Designing a minibinder for a bacterial TIM barrel protein

A tyrosine on one of the target's helices marks this binding site, which also takes in several acidic side chains and proline-bearing loops. The target is a bacterial xylose isomerase-like TIM barrel domain-containing protein, and the binder has 65 residues. None of these designs has been made or assayed, so structures and outcomes alike are computed.

Target sequence: MRLGIFSKTFERPTLEENLDAVKATGLSVIQFNLSCAGLPSLPHEIDLETAVYIREECEKRHLHIAAVSGTFNMIHPDRQRLRGDIRRFRQLAAMCHSMGTSVITLCTGTRDKDNMWREHPDNDSQEAWDDLLTTLHEVVNMAEEFELELAIEPEPANVISDAVKARRLLDTMDSPRLKVVLDAANLFSPTERRPLAEVIGQALSLLSEHVIIAHAKDYSTVDGLHYTAAGTGELDYKAYMKLLHAYHFKGPLILHGLHERQVPQSVSYLKSQITEAML

Starting binder: GVASLKHALDFRFRRLGRLLRRYLEADGEAAEEYAEQIATVDKQIKYLQRKLIDAIDNGETDDDD

The predicted pose of the binder on its target:
């Protein structure tokens, strides 16, 4: 299990300085954010020379792009915006191999037209589910065309909000291109009565063969639910790492949701927890 | 080093040229996005030019990379 980090954790004036900051951590794996290259997160176009430049600058630094973040609201209620986002997603998909990756990460979206990370009661409707399948079939077809994997991240405010729904999506889509990002902090719910370790264990029992990336984020319920750096919150990382090991997870564990000044302590913490889990 | 900075600048000048052509051909949201990217690349060019001048003033050469 290799540690990696979201490239956007480091804010710098240039791509080169961003990648230098990643290299300085001693990590060699990134989930890449297009904003680090001066692009929107889902741009109208990525030209070939820009994609190749990103790949070459990573290779010079011995950095591997485990995935690029390509998230958009797959069930946005404005159909023209949704069509535009699907077209933009195709541009990203076409350039992934030139950029040095074959994996795009996604979340599924919400009926809230203004904020993808805000829950909406219609997210549980059959209509939202059917619209998700329609959009997902289109992007899976692109993944087949461009030889990519699409890793869906369950997200509490989205249609796919938990592991059970993710399992149903995988079964319904029945595509070898569809994979999962597991973020254990995203499985926390204030209304869940089971210990989070049991929820993580259920998620891995249902999804482990499809989990290709795990995220290392934490949460705190002090003064309301919020996300924090790995090792600074309430997540039982000993249980989390033991469960990942027991289910034979071999992919990268990507640090997320932290300030760059927290990176050395979170990396040291996670290395210790991974080592203990393997004893 | 001077060679790495020249390489980074060369890429940005080529990218600026491509963005300008796309901007002049586009309208609506696409044109706005290209305009934002042009502004970003301009900032990066100015930043990298200052670093290159500083590197040259410190006696660095292409061979120092």
């Amino acid at each position: 299990m290799r540690l990696g980090i979201f490239s956007k954790t480091f804010e710098r004036p240039t791509l080169e300085e961003n990648l230098d900051a990643v290299k300085a951590t001693g990590l060699s794996v990134i989930q890449f954010n297009l904003s680090c290259a001066g692009l929107p997160s889902l741009p109208h176009e990525i030209d070939l020379e820009t994609a190749v430049y990103i790949r070459e600058e990573c290779e010079k630094r011995h950095l591997h792009i485990a995935a690029v973040s390509g998230t958009f609201n797959m069930i946005h209620p404005d159909r023209q915006r949704l069509r535009g986002d699907i077209r933009r997603f195709r541009q990203l998909a076409a350039m992934c191999h030139s950029m040095g990756t074959s994996v795009i990460t996604l979340c599924t979206g919400t009926r809230d037209k203004d904020n993808m990370w805000r829950e909406h009661p219609d997210n549980d409707s059959q209509e939202a589910w059917d619209d998700l399948l329609t959009t997902l079939h289109e992007v899976v077809n692109m993944a087949e065309e461009f030889e990519l994997e699409l890793a869906i991240e369950p997200e509490p405010a989205n249609v796919i909000s938990d592991a059970v729904k993710a399992r149903r999506l995988l079964d319904t889509m029945d595509s070898p291109r569809l994979k999962v990002v597991l973020d254990a902090a995203n499985l926390f719910s204030p209304t869940e009565r089971r210990p989070l370790a049991e929820v993580i264990g259920q998620a891995l029992s249902l999804l482990s063969e499809h989990v290709i990336i795990a995220h290392a984020k934490d949460y705190s319920t002090v003064d309301g639910l919020h996300y924090t750096a790995a090792g600074t919150g309430e997540l039982d990382y000993k249980a989390y790492m033991k469960l990942l090991h027991a289910y034979h997870f071999k992919g990268p564990l990507i640090l997320h949701g932290l300030h760059e000044r927290q990176v050395p302590q979170s990396v040291s913490y996670l290395k210790s927890q991974i080592t203990e889990a393997m004893l | 080093g001077v060679a790495s900075l020249k390489h980074a600048l060369d890429f940005r000048f080529r990218r600026l040229g491509r963005l300008l052509r796309r901007y002049l051909e586009a309208d609506g949201e696409a044109a706005e996005e290209y305009a934002e990217q042009i502004a970003t690349v301009d900032k990066q060019i100015k930043y990298l030019q200052r670093k290159l001048i500083d590197a040259i003033d410190n006696g660095e050469t292409d061979d120092d990379d």

The binder's first helix lies against the target's Y53, E49 and T50, while its second runs past the target's H44, P40, P13 and E17. Each mutant is compared with the parent sequence, meaning the best design so far.

What happens when the binder takes R18H, E33H and Y47F together? Predicted affinity decreases sharply. In the parent, R18 forms salt bridges with the target's D47 and E49, E33 pairs with the target's R88, and Y47 hydrogen-bonds to the target's E17. The mutant has no reliable modelled placement. Histidine is mostly neutral and phenylalanine lacks a hydroxyl, so any of these substitutions could contribute.

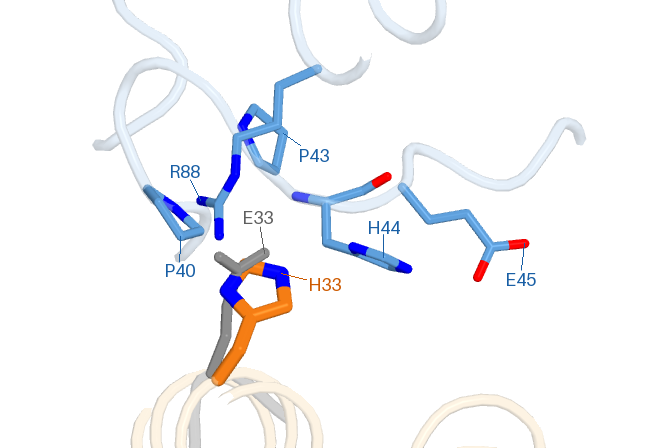
E33H laid onto the parent's pose, with the old side chain gray, the new one orange and target residues P40, P43, H44, E45 and R88 blue. The close-ups each come from a single predicted structure, whose polar contacts are dashed; the text follows the consensus of the predictions, so the two can differ.

How does R12Y, in the binder's first helix, fare? It is predicted to be severely damaging. R12 makes a salt bridge with the target's E16 and a hydrogen bond to its Y53, whereas the mutant finds no convincing pose. Tyrosine can hydrogen-bond, but it probably cannot replace the positive charge.

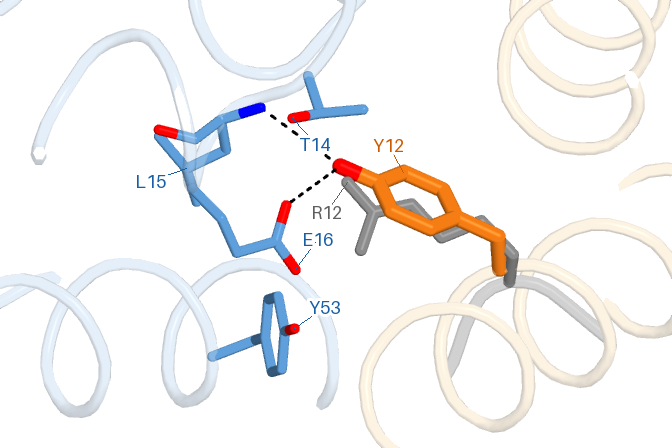
R12Y with target residues T14, L15, E16 and Y53.

What does the binder's F11H substitution do? The mutant ranks far lower. F11 rests against the target's E49, T50 and Y53, and with histidine the docking becomes uncertain. A smaller, more polar ring presumably covers this patch less well.

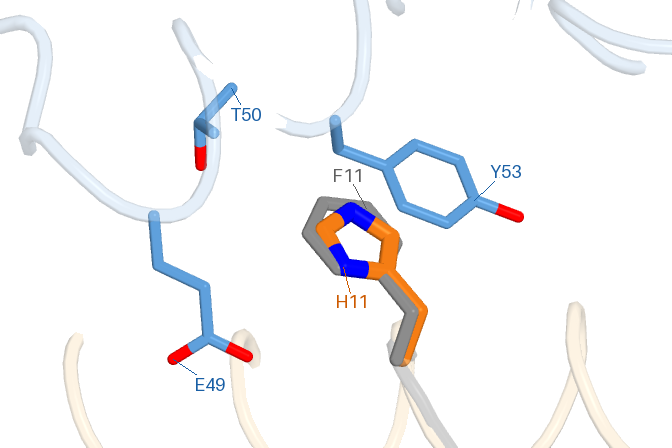
F11H with target residues E49, T50 and Y53.

What follows from combining F11L, R18N and Q44N in the binder? Predicted affinity falls steeply. The binder adopts a different pose, in which none of the new side chains keeps a stable contact. Gone are the ring against the target's Y53, the salt bridges to its D47 and E49, and a glancing touch from Q44 on its P13 and G38. Their separate effects cannot be told apart.

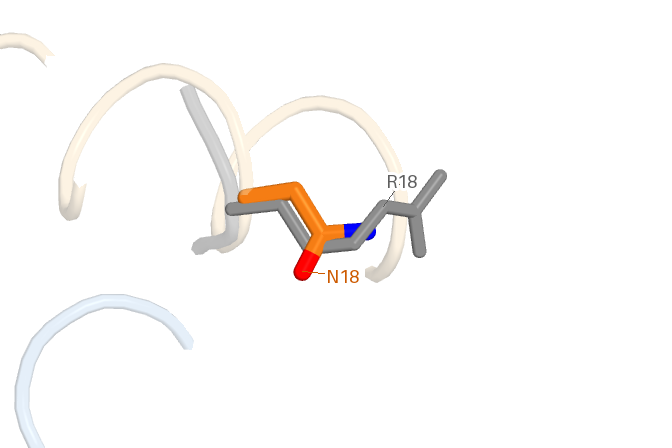
R18N, with the old binder laid onto the new pose and no target residue near enough to draw.

How does the binder respond to F11R? This substitution is predicted to be highly damaging, and no dependable pose emerges. Arginine might seem suited to the target's nearby E49, but a flexible, charged chain appears to be a poor replacement for a ring packed against the target's T50 and Y53.

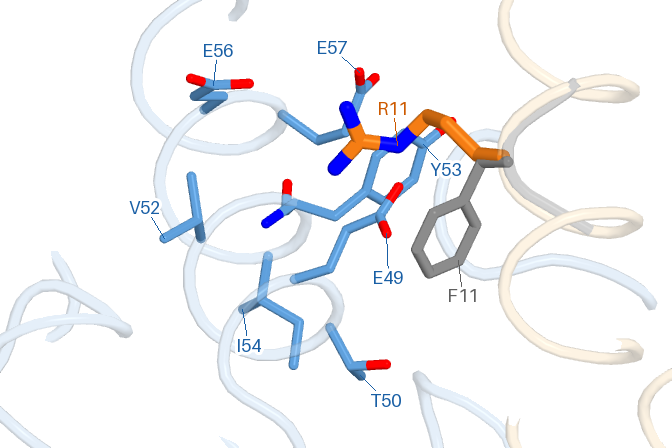
F11R laid onto the parent's pose, with target residues including E49, T50 and Y53.

What is the effect of R15L in the binder's first helix? It is predicted to be advantageous, and the mutant becomes the parent sequence. R15 only grazes the target's L39 and T50, and leucine likewise only grazes D47 and T50. The binder's R22 gains a salt bridge to the target's D47, while the binder's R14 and R18 give up some contact. Removing one charge from a cluster of arginines may ease repulsion, though the contacts do not settle the cause.

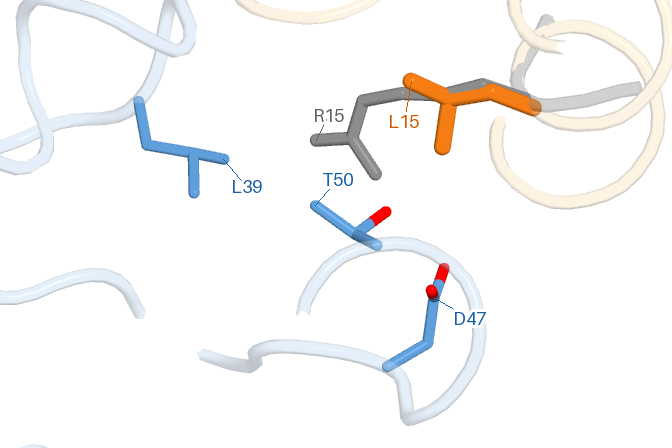
R15L with target residues L39, D47 and T50.

How do the binder substitutions L24I, A30F and Q37I fare together? Predicted affinity increases, and all three are carried forward. I37 packs against the target's L39 and P40, which glutamine merely brushed, a plausible gain from matching nonpolar surfaces. In the binder's loop, F30 meets the target's H44 as alanine did, but with a larger side chain. Position 24 stays off the interface. The binder's R22 loses its bridge to the target's D47, and its E33 loses touch with the target's P43. No single substitution can be credited.

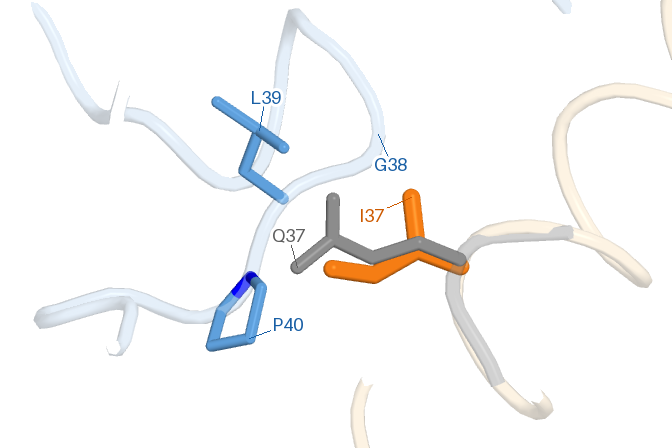
Q37I with target residues G38, L39 and P40.

What comes of R50E in the binder's second helix? The mutant ranks higher and becomes the parent sequence. Neither side chain has a lasting contact with the target, so the contacts do not explain the gain. A better balance of charge within the binder is one possibility.

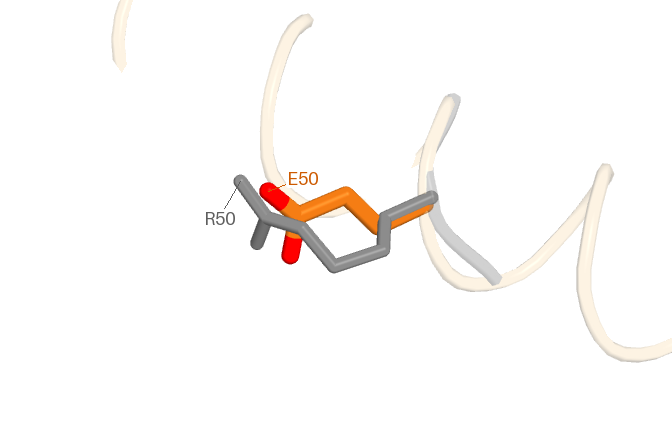
R50E, with no target residue near enough to draw.

What if the binder carries F30R, Q44F and Y47R? The combination is predicted to be very damaging and cannot be docked with confidence. In the parent, F30 lies on the target's H44, Q44 hydrogen-bonds to the backbone of the target's P13, and Y47 covers the target's P13, T14 and E17. Losing either ring or the amide could be responsible.

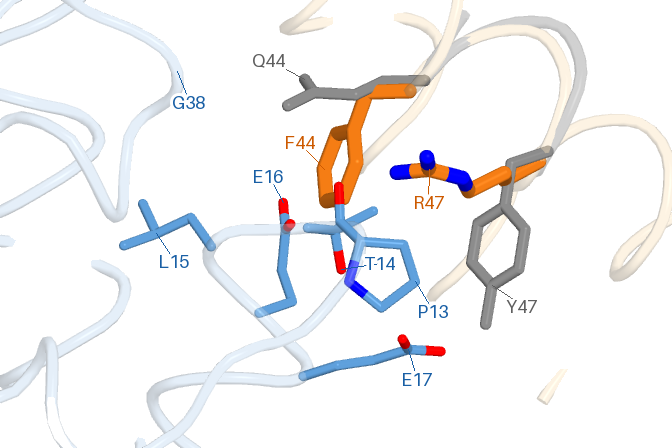
Y47R and Q44F laid onto the parent's pose, with target residues including P13, T14 and E17.

Where does R12V leave the binder? It ranks far below the parent sequence, with no trustworthy pose. Valine is short and uncharged, so it cannot reproduce the salt bridge to the target's E16. Together with the tyrosine result, this suggests a need for a long, positive side chain.

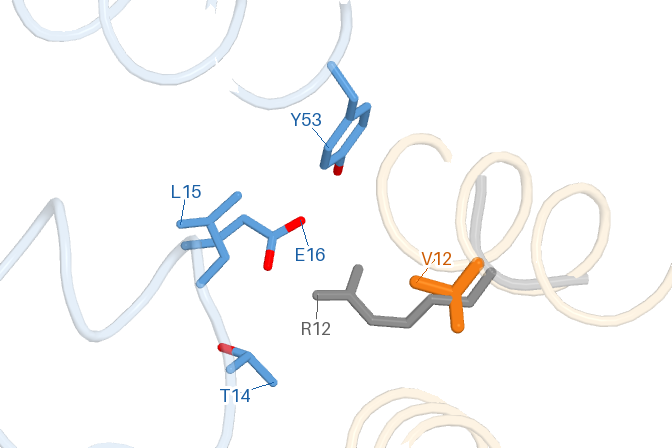
R12V laid onto the parent's pose, with target residues T14, L15, E16 and Y53.

What does E33K do in the binder's second helix? Predicted affinity decreases greatly. E33 packs against the target's P40 and H44, hydrogen-bonds to both the backbone and side chain of H44, and forms a salt bridge with R88. Lysine keeps none of this, and the binder's I37 also slips off the target's L39. The site appears to need an acidic hydrogen-bond acceptor, which neither lysine nor the earlier histidine supplies.

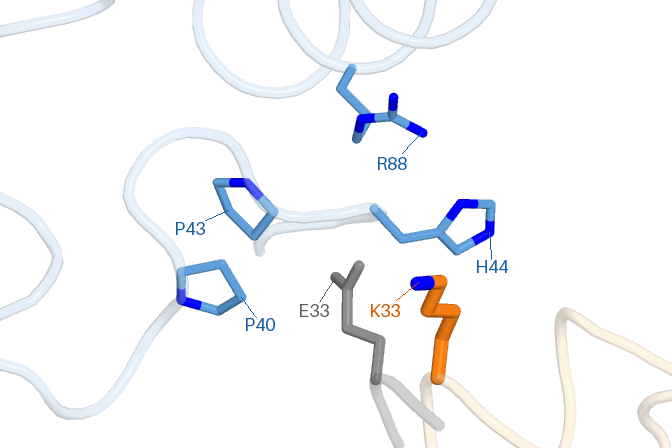
E33K with target residues P40, P43, H44 and R88.

How does the binder's F11E mutant compare? It ranks much lower, and its placement is unreliable. A carboxylate replaces the ring that lay on the target's T50 and Y53, and it may also be repelled by the target's E49. Every replacement tried here, including leucine within a combination, is consistent with a preference for a nonpolar aromatic ring.

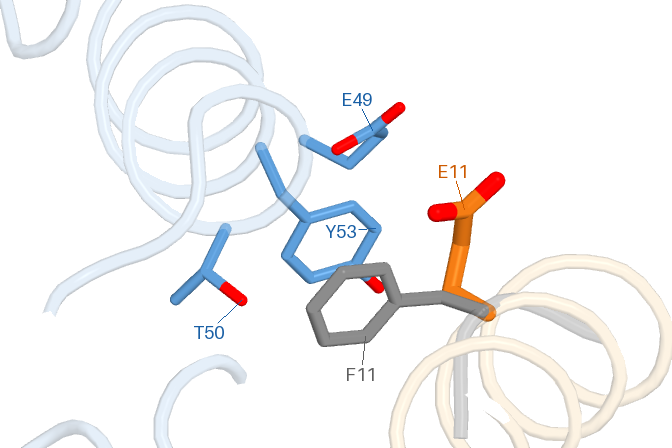
F11E laid onto the parent's pose, with target residues E49, T50 and Y53.

What results from K6R, K43R and Y47H in the binder? They are predicted to be tolerated, with about the same rank, and are not carried forward. Positions 6 and 43 stay positive and off the interface. Like tyrosine, H47 packs on the target's P13 and E17 and hydrogen-bonds to E17. It loses the target's T14, which the binder's Q44 picks up. A ring that donates a hydrogen bond seems sufficient, and neither phenylalanine nor arginine offers both features, although both were tried only in combinations.

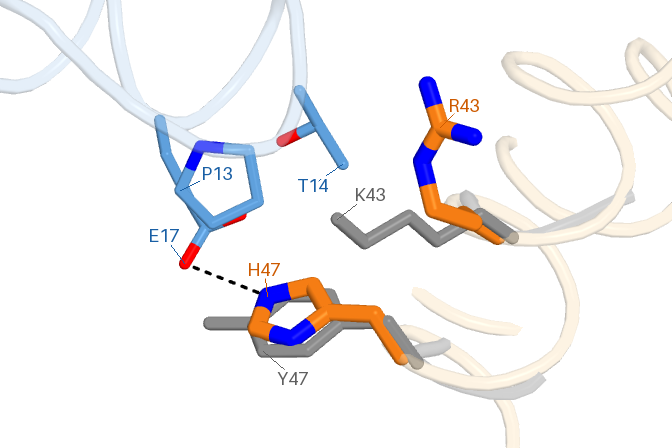
Y47H and K43R with target residues P13, T14 and E17.

What happens when I24L, F30A and E50R restore three of the binder's original residues? The mutant ranks lower, so the parent sequence stays. A30 still touches the target's H44, positions 24 and 50 remain out of contact, and the binder's E33 regains the target's P43. These contacts explain little. Since R50E helped on its own, its reversal may account for the drop, leaving the value of F30 and I24 uncertain.

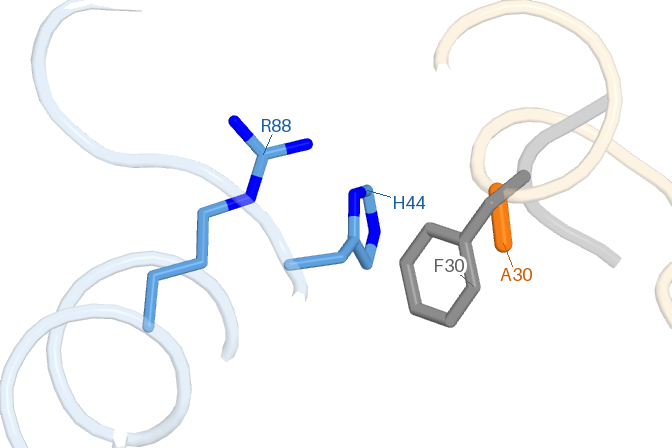
F30A with target residues H44 and R88.

The best design carries R15L, L24I, A30F, Q37I and R50E. It ranks far higher than the start and has a confidently predicted interface.

Final binder: GVASLKHALDFRFRLLGRLLRRYIEADGEFAEEYAEIIATVDKQIKYLQEKLIDAIDNGETDDDD

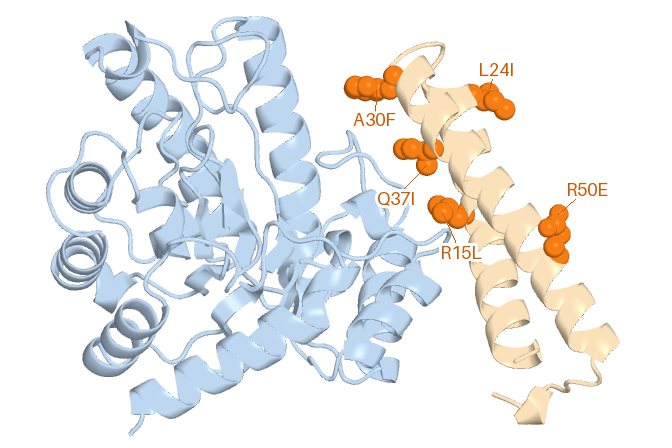
The final complex, with the target pale blue, the binder pale orange and side chains that differ from the start as orange spheres.

The predictions favor three binder anchors most clearly: a nonpolar aromatic ring at 11 against the target's T50 and Y53, arginine at 12 for the target's E16, and glutamate at 33 for the target's H44 and R88. With less direct evidence, they favor arginine at 18 for the target's D47 and E49, a hydrogen-bonding ring at 47 for its P13 and E17, and a nonpolar side chain at 37 for its L39 and P40. The binder's R22 and K51 pair with the target's E45 and E17, though neither was varied. Leucine at binder position 15 and glutamate at 50 are preferred to arginine despite little or no contact. The changes to avoid, by these predictions, are polar or charged side chains at 11, loss of the positive charge at 12 and charge reversal at 33.